# Editing a minibinder against a putative pterin-4-alpha-carbinolamine dehydratase

The target, a putative dehydratase from Pseudomonadota: MDDTRLKPEELNDALTAREGWALAEDETAITRDFKFADFREAFAFMSECALAAERLDHHPSWNNVYNRVGVSLTTHSSGGVSARDIEMSKIMDAAARRYGI

The starting binder, 92 residues long: SNITFLELAGFFIEVDGDEEEQLETMIEVAEGIIEELKEQAEEYDPSAVPDIEQLLEDLKKAKTINDVAEIMISAMKIYLDVEEAAEAAANQ

Backbone model:
């Protein structure tokens, strides 16, 4: 999977297809906040996504406060957003759909 | 570097409110996930079952969020092995 930083047009096209994800203010990451019904759902979501992160060898920067999970995806070696970040965002969206999100 | 598996996975779990209740919830969710992994291993990779059973025993003794996180990281590694075995079986 390609770790090369996406060109601005490529990134914009990818984000158009990724409802809920936004480009960070400095344009080096994509972010999404997930809100679940309770901590149980939030932790189950994070646990499923952690398995995917291990499989991809690509780990988000993320935090959890009770029912909320804040996610930031970047490819540090590229200085910005790569195809690996887009792939991880797709997996996280799929996992969230389990809970109606 | 080997700081913590939580940081390797990118988790920052912030305790908000009752830490004991959060820990109990984490244990319950982890148990369900590890039991499901055990069922898959029994079918596709029986050699992994003793290690998975050890994780379930470790979970009964967990006293901190970090204890649960370390157990889950170990479970994730076994999960990758079991998934590989299941995929190999499907190709037969």
């Amino acid at each position: 999977m390609d770790d090369t930083r996406l060109k601005p047009e490529e990134l914009n096209d990818a984000l158009t297809a990724r409802e809920g994800w936004a480009l960070a203010e400095d344009e080096t990451a994509i972010t999404r906040d997930f809100k679940f019904a309770d901590f149980r759902e939030a932790f189950a979501f994070m646990s499923e996504c952690a398995l995917a992160a291990e499989r991809l060898d690509h780990h988000p920067s993320w935090n959890n406060v009770y029912n909320r999970v804040g996610v930031s995806l970047t490819t540090h070696s590229s200085g910005g957003v790569s195809a690996r970040d887009i792939e991880m965002s797709k997996i996280m969206d799929a996992a969230a759909r389990r809970y109606g999100i | 570097s080997n700081i913590t598996f939580l940081e390797l996975a990118g988790f920052f779990i912030e305790v908000d409110g009752d830490e004991e209740e959060q820990l109990e919830t984490m244990i319950e969710v982890a148990e369900g996930i590890i039991e499901e992994l055990k069922e898959q291993a029994e079918e596709y990779d029986p050699s992994a079952v003793p290690d998975i059973e050890q994780l379930l025993e470790d979970l009964k003794k967990a006293k901190t969020i970090n204890d649960v996180a370390e157990i889950m990281i170990s479970a994730m590694k076994i999960y990758l092995d079991v998934e590989e075995a299941a995929e190999a079986a499907a190709n037969q």

The target site has a helical face, running from Phe39 to Arg55, and a strand region that includes Trp62 to Val65 and Val69. All structures and binding outcomes here come from computation, not measurement. Each step edits the parent, the best binder so far.

## The binder's helices and strands

Step 1 puts methionine in place of Phe11 in strand 2, and leucine in place of Gln22 and tyrosine in place of Met26 in helix 1. The starting binder has no reliable placement on the target, so its contacts are unknown. With these edits, predicted binding falls. The variant is also unplaced, leaving the cause unclear.

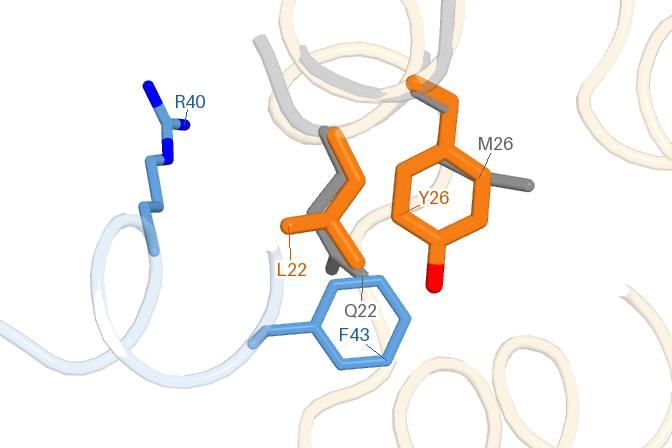
Tyrosine for Met26 and leucine for Gln22 near target Arg40 and Phe43, with the old binder overlaid on the new pose (old side chains gray, new orange, target residues blue). The close-ups each come from a single predicted structure, whose polar contacts are dashed; a bond that most other predictions lack is treated as absent in the text.

Step 2 puts phenylalanine in place of both Leu8 in strand 1 and Met76 in helix 3, neither with known contacts. Compared with the parent, this binder shows a loss of predicted affinity. No dependable pose emerges to explain it.

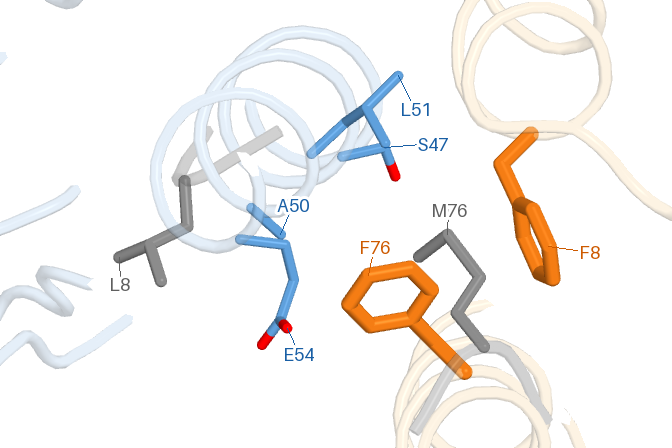
Phenylalanine for Met76 and Leu8, with target Ser47, Ala50, Leu51 and Glu54, the old binder overlaid on the new pose.

Step 3 puts leucine in place of Phe12 in strand 2 and, in the loops, serine in place of Ala9 and leucine in place of Asp16. The variant's computed affinity comes out behind. Contacts remain uncertain before and after, and the starting binder stays the parent.

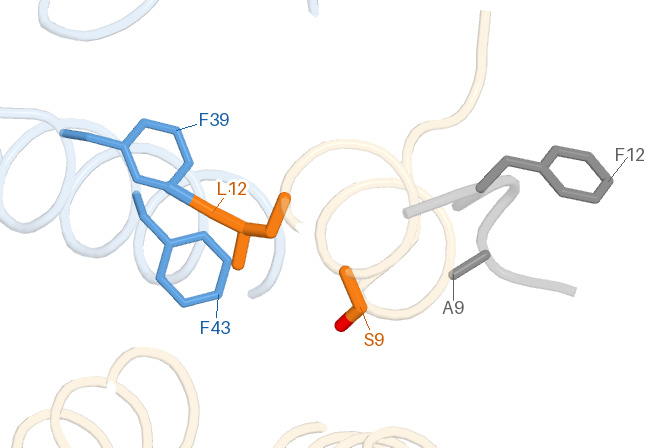
Serine for Ala9 and leucine for Phe12, with target Phe39 and Phe43, the old binder overlaid on the new pose.

Step 4 puts isoleucine in place of Thr25 in helix 1, and phenylalanine in place of Met76 and lysine in place of Glu84 in helix 3. So modified, the binder rises in predicted affinity and becomes the parent. A credible pose appears: Ile25 rests against target Phe39 and Arg40, Phe76 covers target Ser47, Ala50 and Leu51, and Lys84 finds no lasting partner. Two greasier side chains plausibly anchor both ends of the helical face, though no edit can be credited alone.

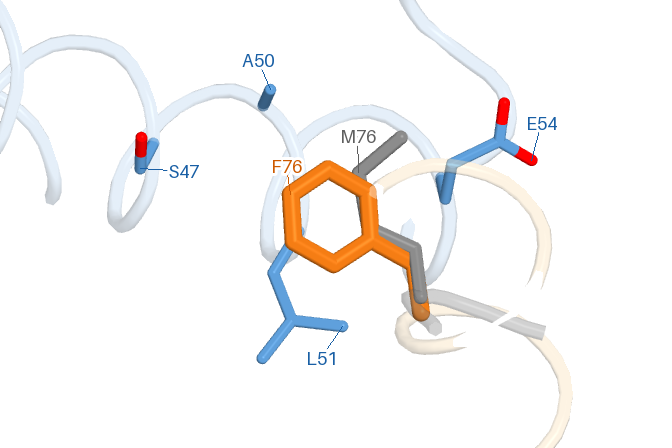
Phenylalanine for Met76, with target Ser47, Ala50, Leu51 and Glu54.

## The helical face and its borders

Step 5 puts phenylalanine in place of Leu8, lysine in place of Phe12 and methionine in place of Gln22. Leu8 grazes target Glu54 and His59. Phe12 touches target Asn63 and pairs through its backbone with Trp62 and Asn64, while Gln22 meets target Phe39. This binder is predicted to grip better, and all three edits carry forward.

Phe8 now nestles against target Phe43, Met46 and Ser47, probably burying more nonpolar surface. Lys12 keeps the backbone bond to target Asn64, and Met22 stays on Phe39. Phe8 and Phe76 lost ground together in step 2, so their value appears to depend on the surrounding sequence.

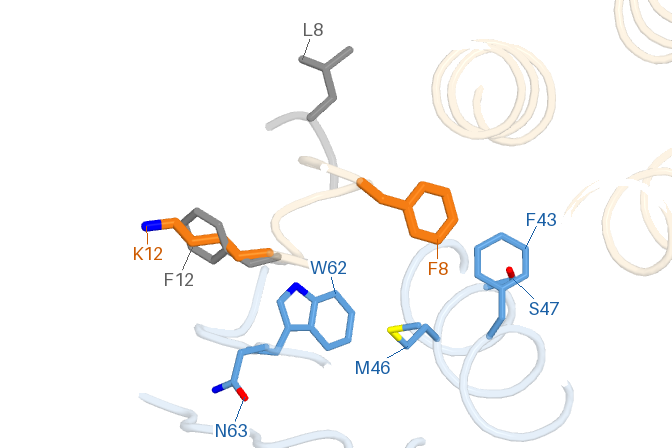
Lysine for Phe12 and phenylalanine for Leu8, with target Phe43, Met46, Ser47, Trp62 and Asn63.

Step 6 puts serine in place of Asp16, proline in place of Glu28 and lysine in place of Leu80. Asp16 has no stable contact, Glu28 forms a salt bridge with target Arg40, and Leu80 lies against target Leu51, Glu54 and Arg55. With these edits, modelled binding stays about level, and the parent is kept. Ser16 and Pro28 make no lasting contact, and Lys80 retains only Glu54. The lost contacts may matter little, or lysine's charge near that glutamate may compensate.

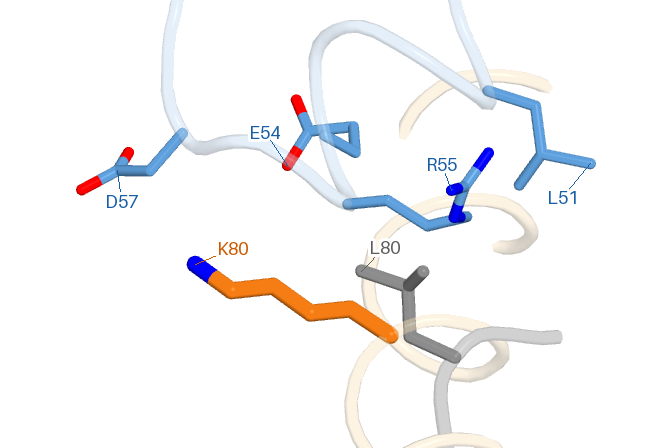
Lysine for Leu80, with target Leu51, Glu54, Arg55 and Asp57.

## Around the target's Phe43 and Ser47

Step 7 puts asparagine in place of Phe8, which sits on target Phe43, Met46 and Ser47, and isoleucine in place of Met26, which touches target Phe39 and Phe43. Relative to the parent, the binder shows a large loss of predicted affinity. Its placement becomes uncertain. A small polar amide is probably a poor substitute for a ring on this patch, though branched Ile26 may also fit badly.

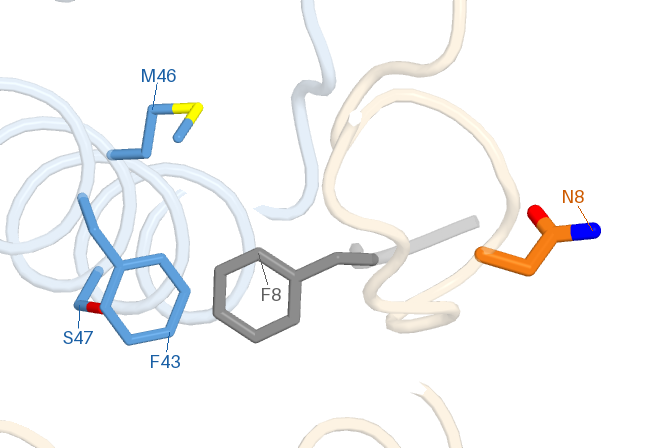
Asparagine for Phe8, with target Phe43, Met46 and Ser47, the variant overlaid on the parent's pose.

Step 8 puts serine in place of Phe8, asparagine in place of Gly10 and alanine in place of Phe76. Both rings lie on the helical face, and Gly10's backbone hydrogen-bonds to target Trp62. Computed affinity comes out far behind. No trustworthy pose remains, plausibly because two large packing surfaces disappear at once.

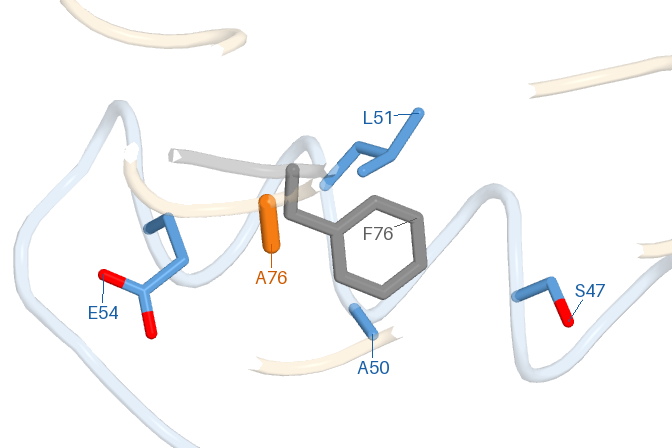
Alanine for Phe76, with target Ser47, Ala50, Leu51 and Glu54.

Step 9 puts leucine in place of Phe8, alanine in place of Val29 and methionine in place of Phe76. Val29 touches target Phe43 and Ala44, near the patches under the two rings. Through these edits, predicted affinity falls steeply. The pose is unresolved. All three replacements are nonpolar, which suggests that size and shape matter as well as greasiness.

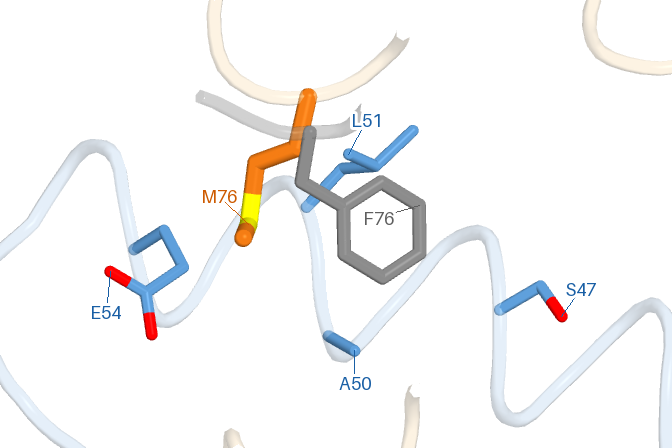
Methionine for Phe76, with target Ser47, Ala50, Leu51 and Glu54.

Step 10 puts isoleucine in place of Phe8, leucine in place of Lys12 and tryptophan in place of Ile25. In the parent, these contact target Phe43, Met46 and Ser47; Asn64; and Phe39 and Arg40, respectively. This binder is expected to grip far worse. It cannot be placed reliably. Isoleucine may underfill the ring's space, and tryptophan may crowd its own.

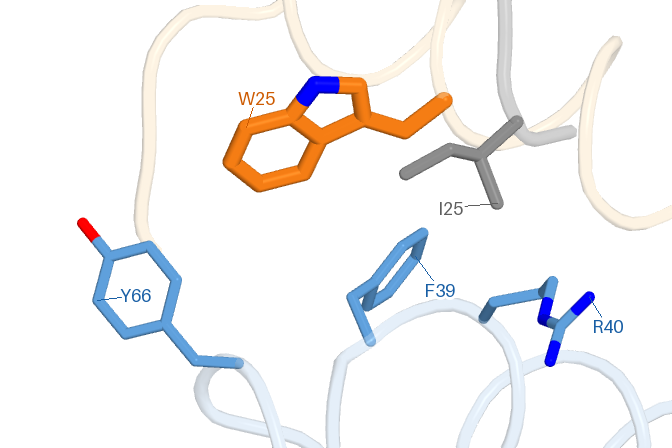
Tryptophan for Ile25, with target Phe39, Arg40 and Tyr66.

## Beside the target's Trp62 and Asn64

Step 11 puts alanine in place of Gly10, tryptophan in place of Gly17 and glutamine in place of Glu83. Gly10 bonds to target Trp62, Gly17 has no regular partner, and Glu83 forms a salt bridge with target Arg55. With these edits, predicted binding falls sharply. The pose is lost too. Glycine permits backbone angles that other residues resist, so either loop may be strained, and glutamine lacks the bridge's charge.

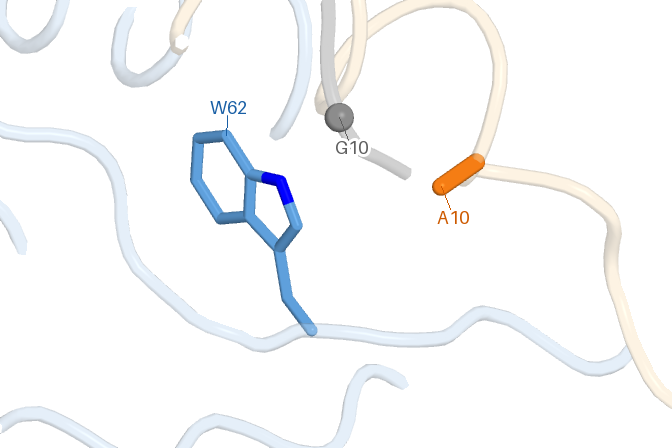
Alanine for Gly10 beside target Trp62, the variant overlaid on the parent's pose.

Step 12 puts glutamate in place of Ile3, a loop residue without stable target contact, and glutamine in place of Glu14, which pairs with target Asn64 through its backbone and touches Val65. Compared with the parent, the binder shows a gain in predicted affinity and becomes the new parent. Gln14 keeps the same partners and Glu3 gains none, so these contacts do not explain the improvement.

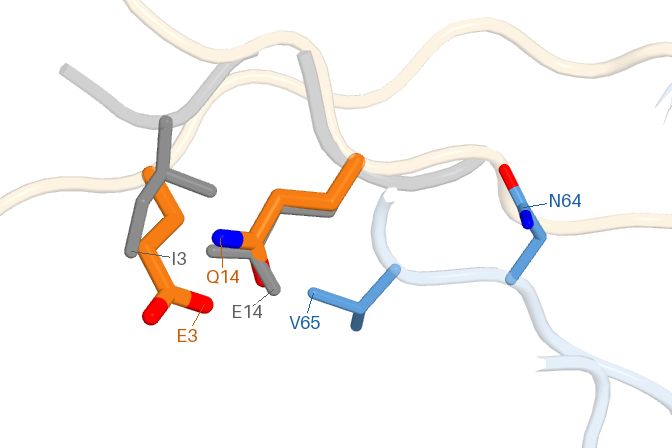
Glutamine for Glu14 and glutamate for Ile3, with target Asn64 and Val65.

Step 13 puts asparagine in place of Phe11 and tyrosine in place of both Lys12 and Met72. Phe11 lies against target Met46, Trp62 and Val69. Lys12 here pairs with target Trp62 and Asn64, and Met72 brushes target Ser47. Modelled affinity comes out far behind the parent's.

Asn11 only skims target Trp62 and Asn63, and Tyr12 keeps just the Asn64 bond. Tyr72 meets target Phe43 and Ser47, hydrogen-bonding to the latter, and Glu83 adds packing against target Arg55. However, Phe76 loses target Ser47 and Leu80 loses target Leu51. The new contacts seem unable to repay the lost packing, including Phe11's.

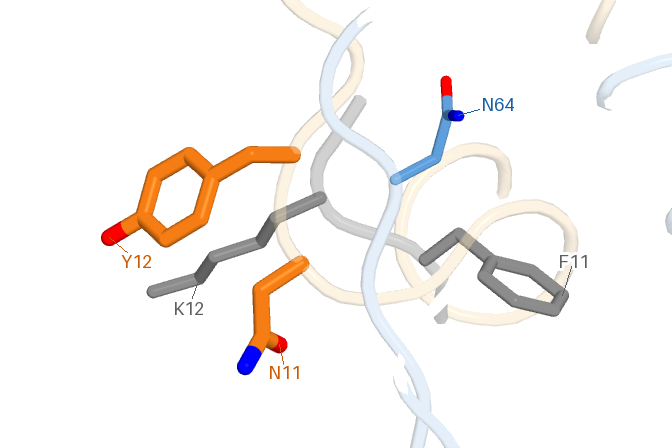
Asparagine for Phe11 and tyrosine for Lys12, with target Asn64, the old binder overlaid on the new pose.

## Along the target's helical face

Step 14 puts serine in place of Ile33, which grazes target Ser47, and leucine in place of Glu83, the partner of target Arg55. So modified, the binder falls in predicted affinity. Ser33 has no lasting contact, and Leu83 merely brushes Arg55. The broken salt bridge is a likely cause, although serine could also loosen the binder's own packing.

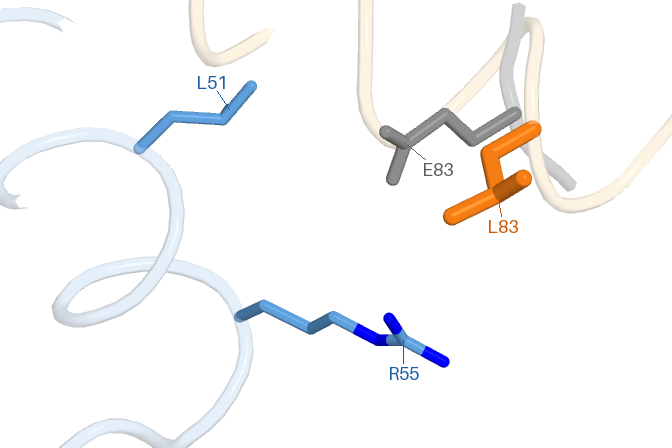
Leucine for Glu83, with target Leu51 and Arg55.

Step 15 puts leucine in place of Phe8, arginine in place of Ile13 and phenylalanine in place of Met22. Phe8 occupies its patch by target Phe43, Ile13 touches target Met46 and Asn64, and Met22 meets target Phe39. This binder is predicted to grip much worse. No clear pose survives. Losing the ring and bringing a charge toward target Met46 could both contribute.

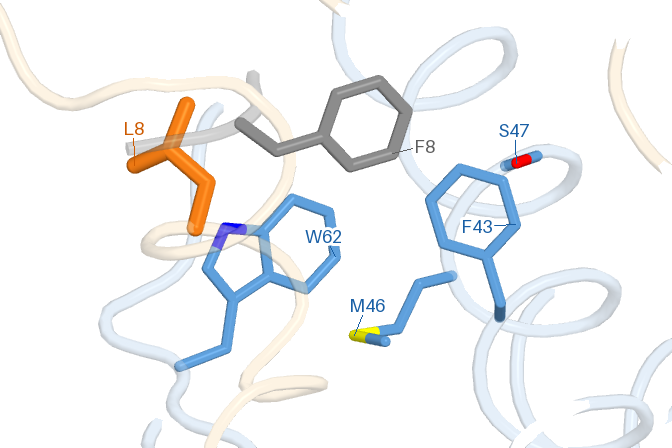
Leucine for Phe8, with target Phe43, Met46, Ser47 and Trp62, the variant overlaid on the parent's pose.

Step 16 puts alanine in place of Val29, which touches target Phe43 and Ala44, and methionine in place of Phe76, which covers target Ser47, Ala50 and Leu51. With these edits, computed binding falls. Ala29 retains only Phe43, while Met76 keeps all three partners, perhaps less snugly. Step 9 combined these edits with leucine in place of Phe8 and fared far worse, which points to Phe8's importance, although the parents differ at two positions.

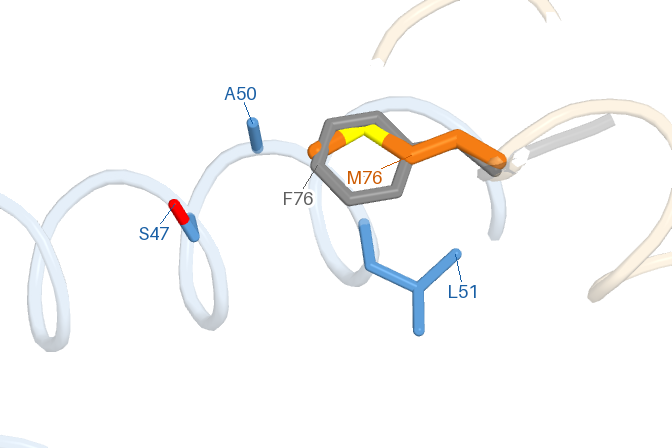
Methionine for Phe76, with target Ser47, Ala50 and Leu51.

## The assembled interface

The best design carries the edits of steps 4, 5 and 12. It has a well-defined modelled interface and is predicted to bind far better than the start.

Its sequence: SNETFLEFAGFKIQVDGDEEEMLEIMIEVAEGIIEELKEQAEEYDPSAVPDIEQLLEDLKKAKTINDVAEIMISAFKIYLDVEKAAEAAANQ

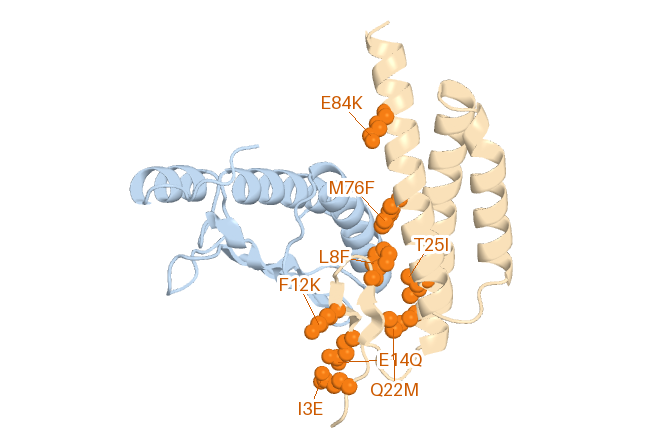
The final complex, with the target pale blue, the binder pale orange and side chains that differ from the start as orange spheres.

The predictions favor broad nonpolar coverage of the target's helical face. They favor phenylalanine at binder position 8, against target Phe43, Met46 and Ser47; at 76, against Ser47, Ala50 and Leu51; and at 11, against Met46, Trp62 and Val69. Medium-sized hydrophobic binder residues, Met22, Ile25, Met26 and Val29, cover the target's Phe39 to Ala44 stretch, while binder Tyr79 and Leu80 meet target Leu51.

Along the target's strand, the favored arrangement has backbone bonds from binder residues 9, 12 and 14 to Trp62 and Asn64, with binder Ile13 against target Met46. An acid at binder position 83, facing target Arg55, looks worth keeping, whereas the bridge from binder Glu28 to target Arg40 appears more dispensable.

The predictions argue against shrinking the three phenylalanines, putting polar side chains into the nonpolar patches, or replacing binder Gly10. Because edits came in groups, each single-position preference remains an inference.